# Fitting a minibinder to the strands of holo-[acyl-carrier-protein] synthase

A lone tryptophan, the only one in the target's sequence, sits among the β-strands of this site, in company with greasy, polar and charged side chains. The target is holo-[acyl-carrier-protein] synthase from a Spirochaetales bacterium, and the binder is a helical, 64-residue miniprotein. All structures and binding outcomes here are computed, not measured.

Target sequence: MASWHIIGIGVDSVKIGRLSRSRMSSHILKRLFHPSEIKELEGIEAGQEGEFLASRYAAKEALVKALGSGFRGIYPSEIGVSTNAVGAPSFIFSQELLARGVLDNKRFHLSLTHEGSLALAFVVAEEKSG

Starting binder: MLTIEELIKEMRKSNSLIAKVIAEGFERASKIESEKRLKELAKLTAKKVKDPVVKKYSKEMAKL

The predicted pose of the binder on its target:
Amino acid sequence: MASWHIIGIGVDSVKIGRLSRSRMSSHILKRLFHPSEIKELEGIEAGQEGEFLASRYAAKEALVKALGSGFRGIYPSEIGVSTNAVGAPSFIFSQELLARGVLDNKRFHLSLTHEGSLALAFVVAEEKSG
Amino acid sequence: MLTIEELIKEMRKSNSLIAKVIAEGFERASKIESEKRLKELAKLTAKKVKDPVVKKYSKEMAKL
């Protein structure tokens, strides 16, 4: 039977409004966000753009903090955040990232919130033994 | 003496935004992880997070 153990946690915050389409070229946006997030952004009203981008970026930062790696070997555009019908967030990863094996035997719990001017993310990373 | 649920509520009520997001994380973990694993998370959280509210309640949670 496989068992999971916690290998790290990460917390990050991003000021809402720091990231926006008006502050970033299309090239920069594609470097920082997963293609699914960029596609979802097309349907986001301008007043909600800052919160959307800040929350997704905070989640990516929290993830790499939980792994202890930073973005070395993991690019922000390879990490996506999606939400289900009830708004629960989870990660999706590019096939290129998965193929490199850096996330092998790992799973993640993600929590997002925002209040006032900040988006906040908390990530728990677990690894399977065996 | 506070329970795990009460400790999570105290973290959520604080003025610390970091404590609020971590409280939500503990609540989600409590629904899918055993109590033993939740205490392991609390111990790691208290070690890695510098926010005083988070340290206080995570340490209390780890001791339960």
């Amino acid at each position: 039977m496989a068992s999971w153990h916690i290998i790290g946690i990460g917390v990050d915050s991003v000021k809402i409004g720091r990231l926006s389409r008006s502050r970033m070229s299309s090239h920069i946006l594609k470097r920082l966000f997963h293609p699914s997030e960029i596609k979802e952004l097309e349907g986001i009203e301008a007043g909600q753009e800052g919160e959307f981008l800040a929350s997704r970026y905070a989640a990516k930062e929290a993830l790499v903090k939980a792994l202890g790696s930073g973005f070395r070997g993991i690019y922000p555009s390879e990490i996506g955040v999606s939400t289900n019908a009830v708004g629960a967030p989870s990660f999706i990863f590019s096939q290129e990232l998965l193929a490199r094996g850096v996330l092998d035997n790992k799973r993640f719990h993600l929590s997002l919130t925002h209040e006032g001017s900040l988006a906040l993310a908390f990530v728990v990373a677990e690894e399977k033994s065996g | 003496m506070l329970t795990i649920e009460e400790l999570i509520k105290e973290m959520r009520k604080s003025n610390s935004l970091i404590a609020k997001v971590i409280a939500e994380g503990f609540e989600r973990a409590s629904k899918i992880e055993s109590e033993k694993r939740l205490k392991e998370l609390a111990k790691l959280t208290a070690k890695k997070v510098k926010d005083p509210v988070v340290k206080k309640y995570s340490k209390e949670m780890a001791k339960l």

Each variant mutates the running best, initially the starting binder, which the model cannot place reliably on the target.

## Aspartate in place of Glu40

Binder Glu40, in helix 3, has no dependable contacts. With aspartate there, the model predicts essentially unaltered binding. The shorter acid leaves the placement uncertain and is not kept.

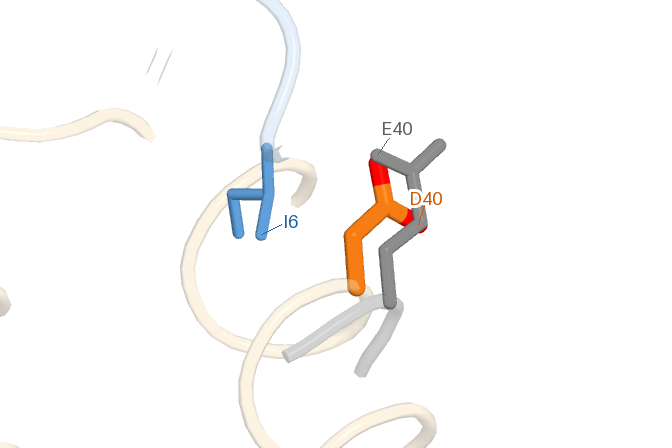
Aspartate in place of Glu40 near target Ile6, with the old side chain gray, the new one orange and target residues blue. These views use one predicted model apiece and draw its polar contacts as dashes; some don't hold up in repeat predictions, and the text doesn't count them.

## Serine in place of Val21, tryptophan in place of Thr45

Neither binder position, in helices 2 and 3 respectively, has an established partner. This variant is predicted to underperform the running best. Docking remains unsettled, so neither mutation can be singled out, and both are dropped.

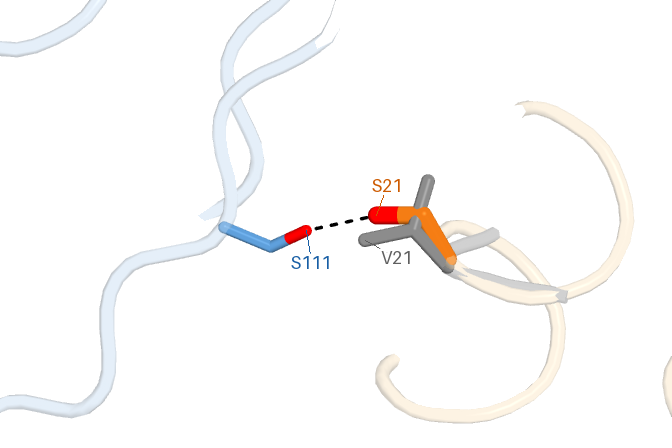
Serine in place of Val21 near target Ser111, with the old binder overlaid on the new pose.

## Valine in place of Glu24

Binder Glu24 lies in helix 2, its contacts unknown. Relative to the running best, valine makes an equivalent binder in the model. Removing this charge does not settle the pose, and glutamate stays.

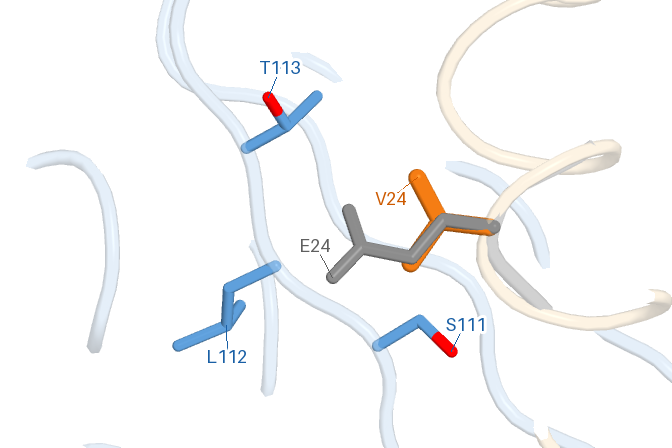
Valine in place of Glu24, with target Ser111, Leu112 and Thr113.

## Arginine in place of Leu44

Binder Leu44, in helix 3, has no trustworthy contacts yet. Arginine appears detrimental to predicted binding and is discarded. It trades a greasy side chain for a charged one, but no reliable structure explains the loss.

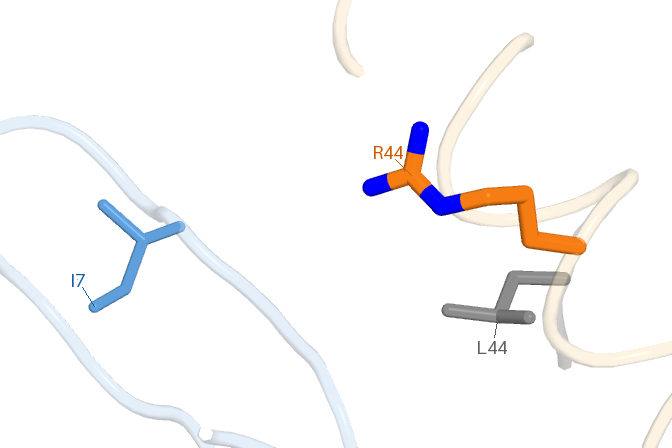
Arginine in place of Leu44 near target Ile7, with the old binder overlaid on the new pose.

## Leucine in place of Val21

Back in helix 2, binder Val21 still lacks defined partners. The model's verdict on leucine is little change in binding. An extra carbon fails to anchor the binder, so valine remains.

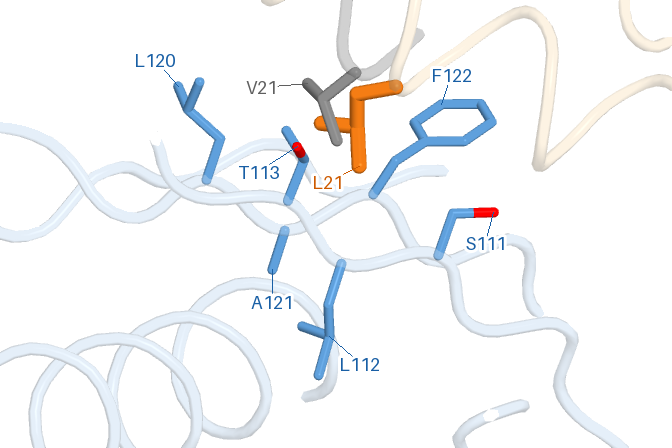
Leucine in place of Val21, with target Ser111, Leu112, Thr113, Leu120, Ala121 and Phe122.

## Glutamate in place of Phe26, alanine in place of Val49

Binder Phe26 in helix 2 and Val49 in a loop have no assignable contacts. The double mutant is expected to bind less well than the running best. Both mutations remove hydrophobic surface, a possible cause, though the pose stays unresolved. Neither is kept.

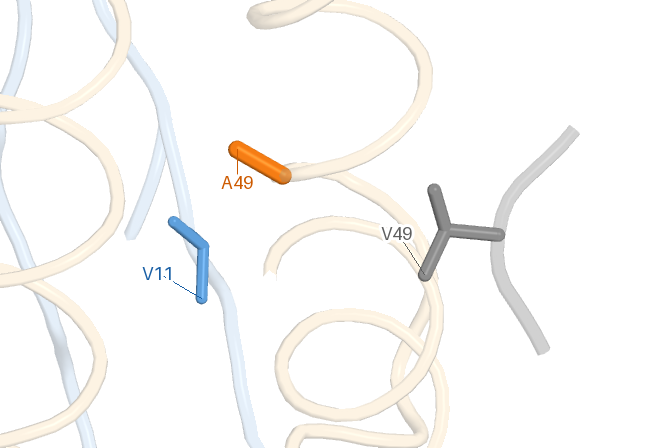
Alanine in place of Val49 near target Val11, with the old binder overlaid on the new pose.

## Methionine in place of Ile18, lysine in place of Glu24

Both binder positions lie in helix 2, without known partners. Together, the mutations make a better predicted binder, which becomes the running best.

A credible pose now emerges. Met18 rests against target Val11 and Leu120, while Lys24 hydrogen-bonds to the backbone of target Leu112. Flexible methionine can mold to a greasy patch, and lysine can donate to a backbone carbonyl, but their contributions cannot be separated.

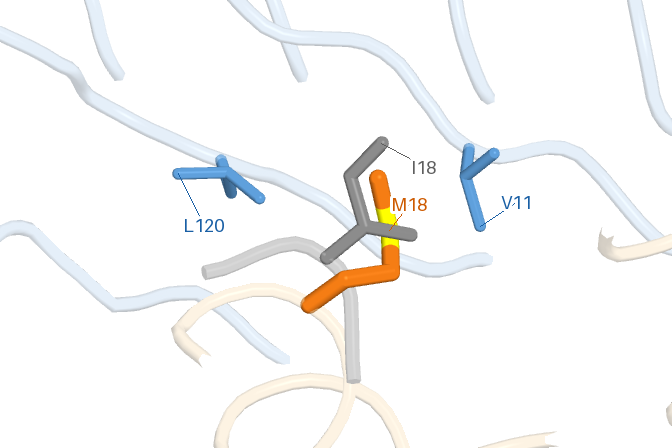
Methionine in place of Ile18, with target Val11 and Leu120.

## Isoleucine in place of Val49

The binder's Val49 only grazes target Ile9. Isoleucine appears beneficial in the prediction and is carried forward.

Ile49 packs against both Ile9 and Val11, suggesting that its extra carbon fills a hydrophobic gap. Hydrogen bonds also form elsewhere, from the backbone of binder Val21 to target Ser111 and from binder Lys48 to the backbone of target Ile9.

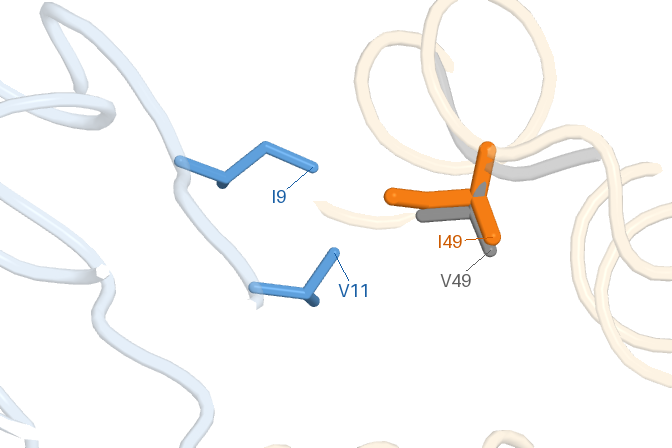
Isoleucine in place of Val49, with target Ile9 and Val11.

## Asparagine in place of Ala29

Binder Ala29, in helix 2, lightly brushes target His109. For asparagine, the model predicts severely impaired binding, and the mutation is rejected. The binder loses its reliable placement, perhaps because a larger, polar side chain cannot fit where the helix approaches the strands.

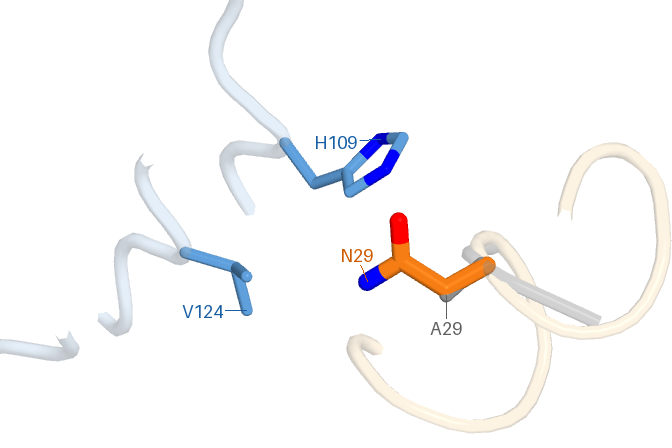
Asparagine in place of Ala29, with target His109 and Val124 and the variant overlaid on the earlier pose.

## Phenylalanine in place of Arg28, leucine in place of Ile32

In helix 2, binder Arg28 hydrogen-bonds to the backbones of target Pro89 and Leu110, while binder Ile32 leans on target His109. This variant falls behind the running best in predicted binding and is dropped.

Phe28 packs against His109, which Leu32 now hardly reaches. Phenylalanine cannot replace arginine's hydrogen bonds, a plausible cost, although the paired mutations leave the blame uncertain.

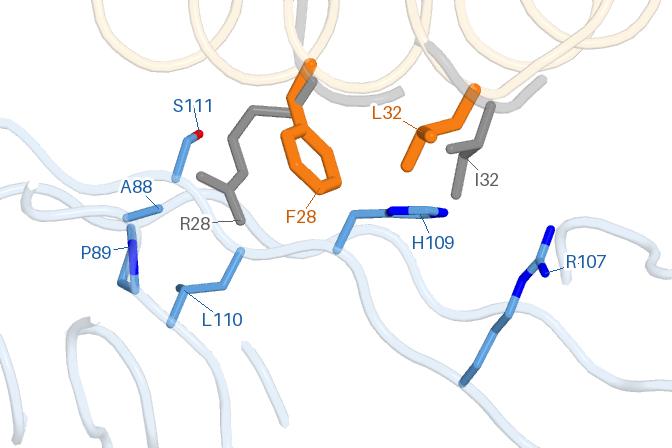
Phenylalanine in place of Arg28 and leucine in place of Ile32, with target residues including Pro89, His109 and Leu110.

## Methionine in place of Glu33

Binder Glu33, in a loop, forms a salt bridge with target Arg107 and a hydrogen bond to His109, but sits near the like-charged Glu126. Methionine makes a far better binder in the model and joins the running best.

Met33 packs against target Ile6 and Glu126. Relieving the repulsion and covering a hydrophobic side chain apparently outweigh both lost polar interactions. A salt bridge is worth judging alongside its neighbors.

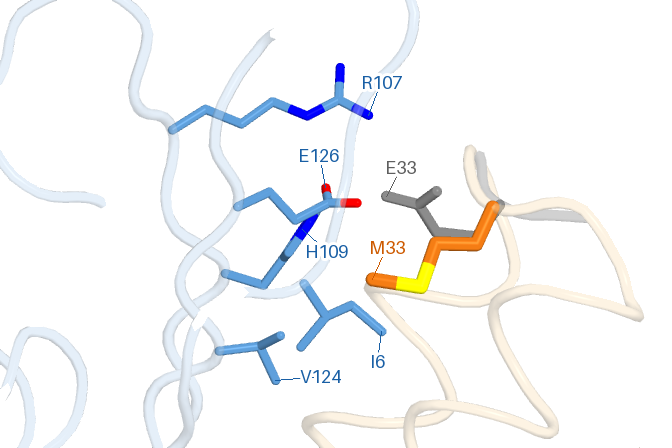
Methionine in place of Glu33, with target Ile6, Arg107, His109, Val124 and Glu126.

## Lysine in place of Leu41

Binder Leu41, in helix 3, nestles against target Ile6 and Val124. Lysine appears highly detrimental to computed binding and is not kept. The pose becomes unreliable, probably because this greasy patch offers a charge nothing in return for shedding water.

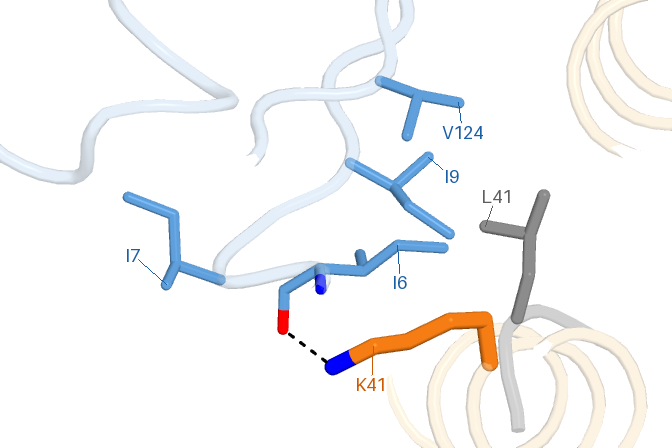
Lysine in place of Leu41, with target Ile6, Ile7, Ile9 and Val124.

## Glutamate in place of Arg37

Binder Arg37, in helix 3, lies against target Trp4 and hydrogen-bonds to its backbone. It also forms a salt bridge with target Glu126, despite the nearby positive Arg107. The model reports much weaker binding with glutamate, so arginine stays.

Glu37 loses those favorable contacts and sits close to Glu126. Turning attraction into repulsion likely compounds the loss of Trp4.

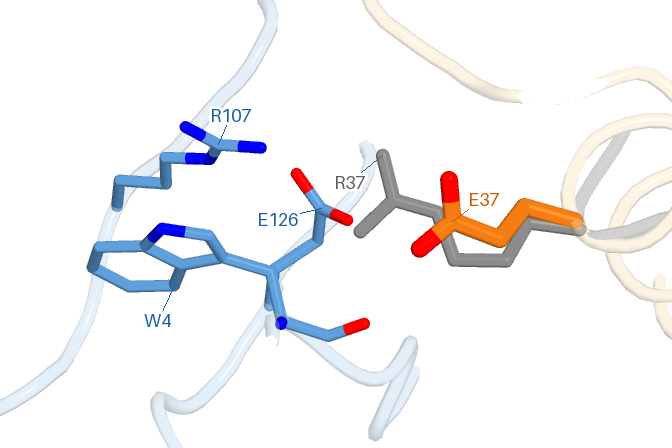
Glutamate in place of Arg37, with target Trp4, Arg107 and Glu126.

## Tyrosine in place of Leu41

Binder Leu41 again starts against target Ile6 and Val124. The tyrosine variant is predicted to trail the running best by a wide margin and is discarded.

Tyr41 keeps both partners and adds target Phe122, but other contacts vanish: binder Val21 with target Ser111, binder Ile22 with target Val11, and binder Met33 with target Glu126. The bulky ring may shift the whole binder. Taken with the lysine result, this suggests a position suited to a medium-sized, nonpolar side chain.

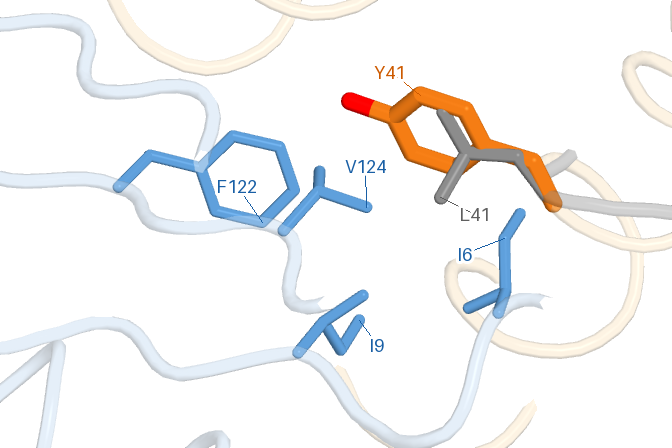
Tyrosine in place of Leu41, with target Ile6, Ile9, Phe122 and Val124.

## Threonine in place of Ile32

Binder Ile32 packs against target His109. Relative to the running best, threonine makes a better predicted binder and is carried forward.

Thr32 only skims target Arg107 and His109, but binder Ala29 now packs against His109. A smaller side chain may let the helix settle closer, and a hydroxyl may suit these polar neighbors.

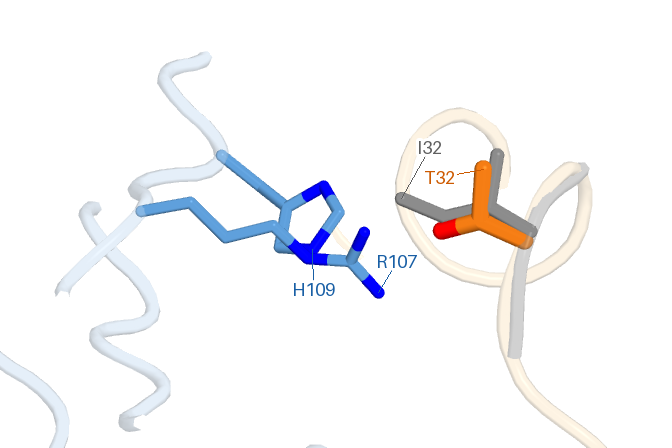
Threonine in place of Ile32, with target Arg107 and His109.

## Glycine in place of Ala23

Binder Ala23, in helix 2, makes no consistent target contact. Glycine appears inconsequential for modelled binding. It makes no lasting contact either, which probably explains the indifference, and alanine is retained.

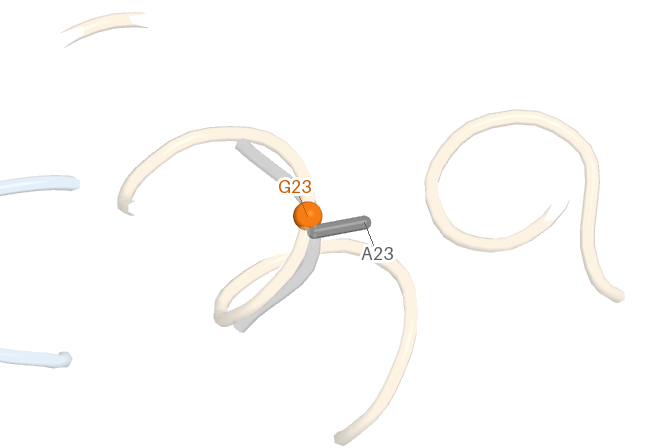
Glycine in place of Ala23, with no target residue close enough to draw.

## What this target wants from a binder

The best design carries Met18, Lys24, Thr32, Met33 and Ile49. It docks confidently in the model and is predicted to bind far better than the starting binder.

Final binder: MLTIEELIKEMRKSNSLMAKVIAKGFERASKTMSEKRLKELAKLTAKKIKDPVVKKYSKEMAKL

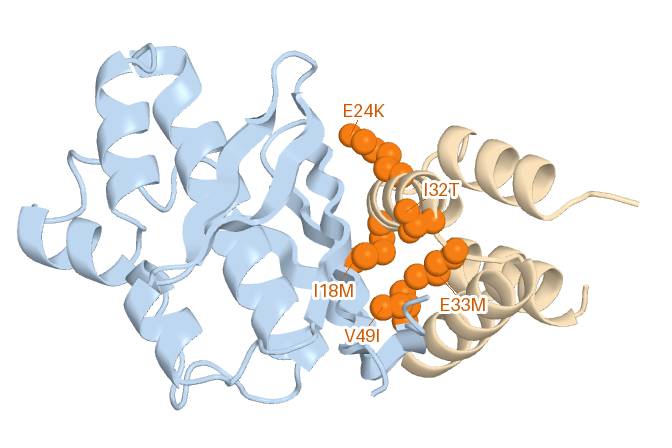
The whole final complex, with the target pale blue, the binder pale orange and side chains that differ from the start as orange spheres.

The predictions favor hydrophobic side chains across the strands. Binder Met18, Ile22 and Ile49 cover target Val11, while Leu44 and Ile49 meet target Ile9. Binder Val21, Ile22 and Phe26 meet target Phe122, and Met33 and Leu41 share target Ile6.

Long, positive side chains supply polar anchors. Binder Lys24 and Arg28 bond to the target's backbone, Lys20 pairs with target Glu115, and Arg37 engages target Trp4 and Glu126. Near target His109, the model prefers modest side chains, with alanine at binder position 29 and threonine at 32.

The predictions argue against acids at binder positions 33 and 37 beside target Glu126, asparagine at 29, and charge or aromatic bulk at 41. A new contact seems worthwhile only when the rest of the interface stays seated.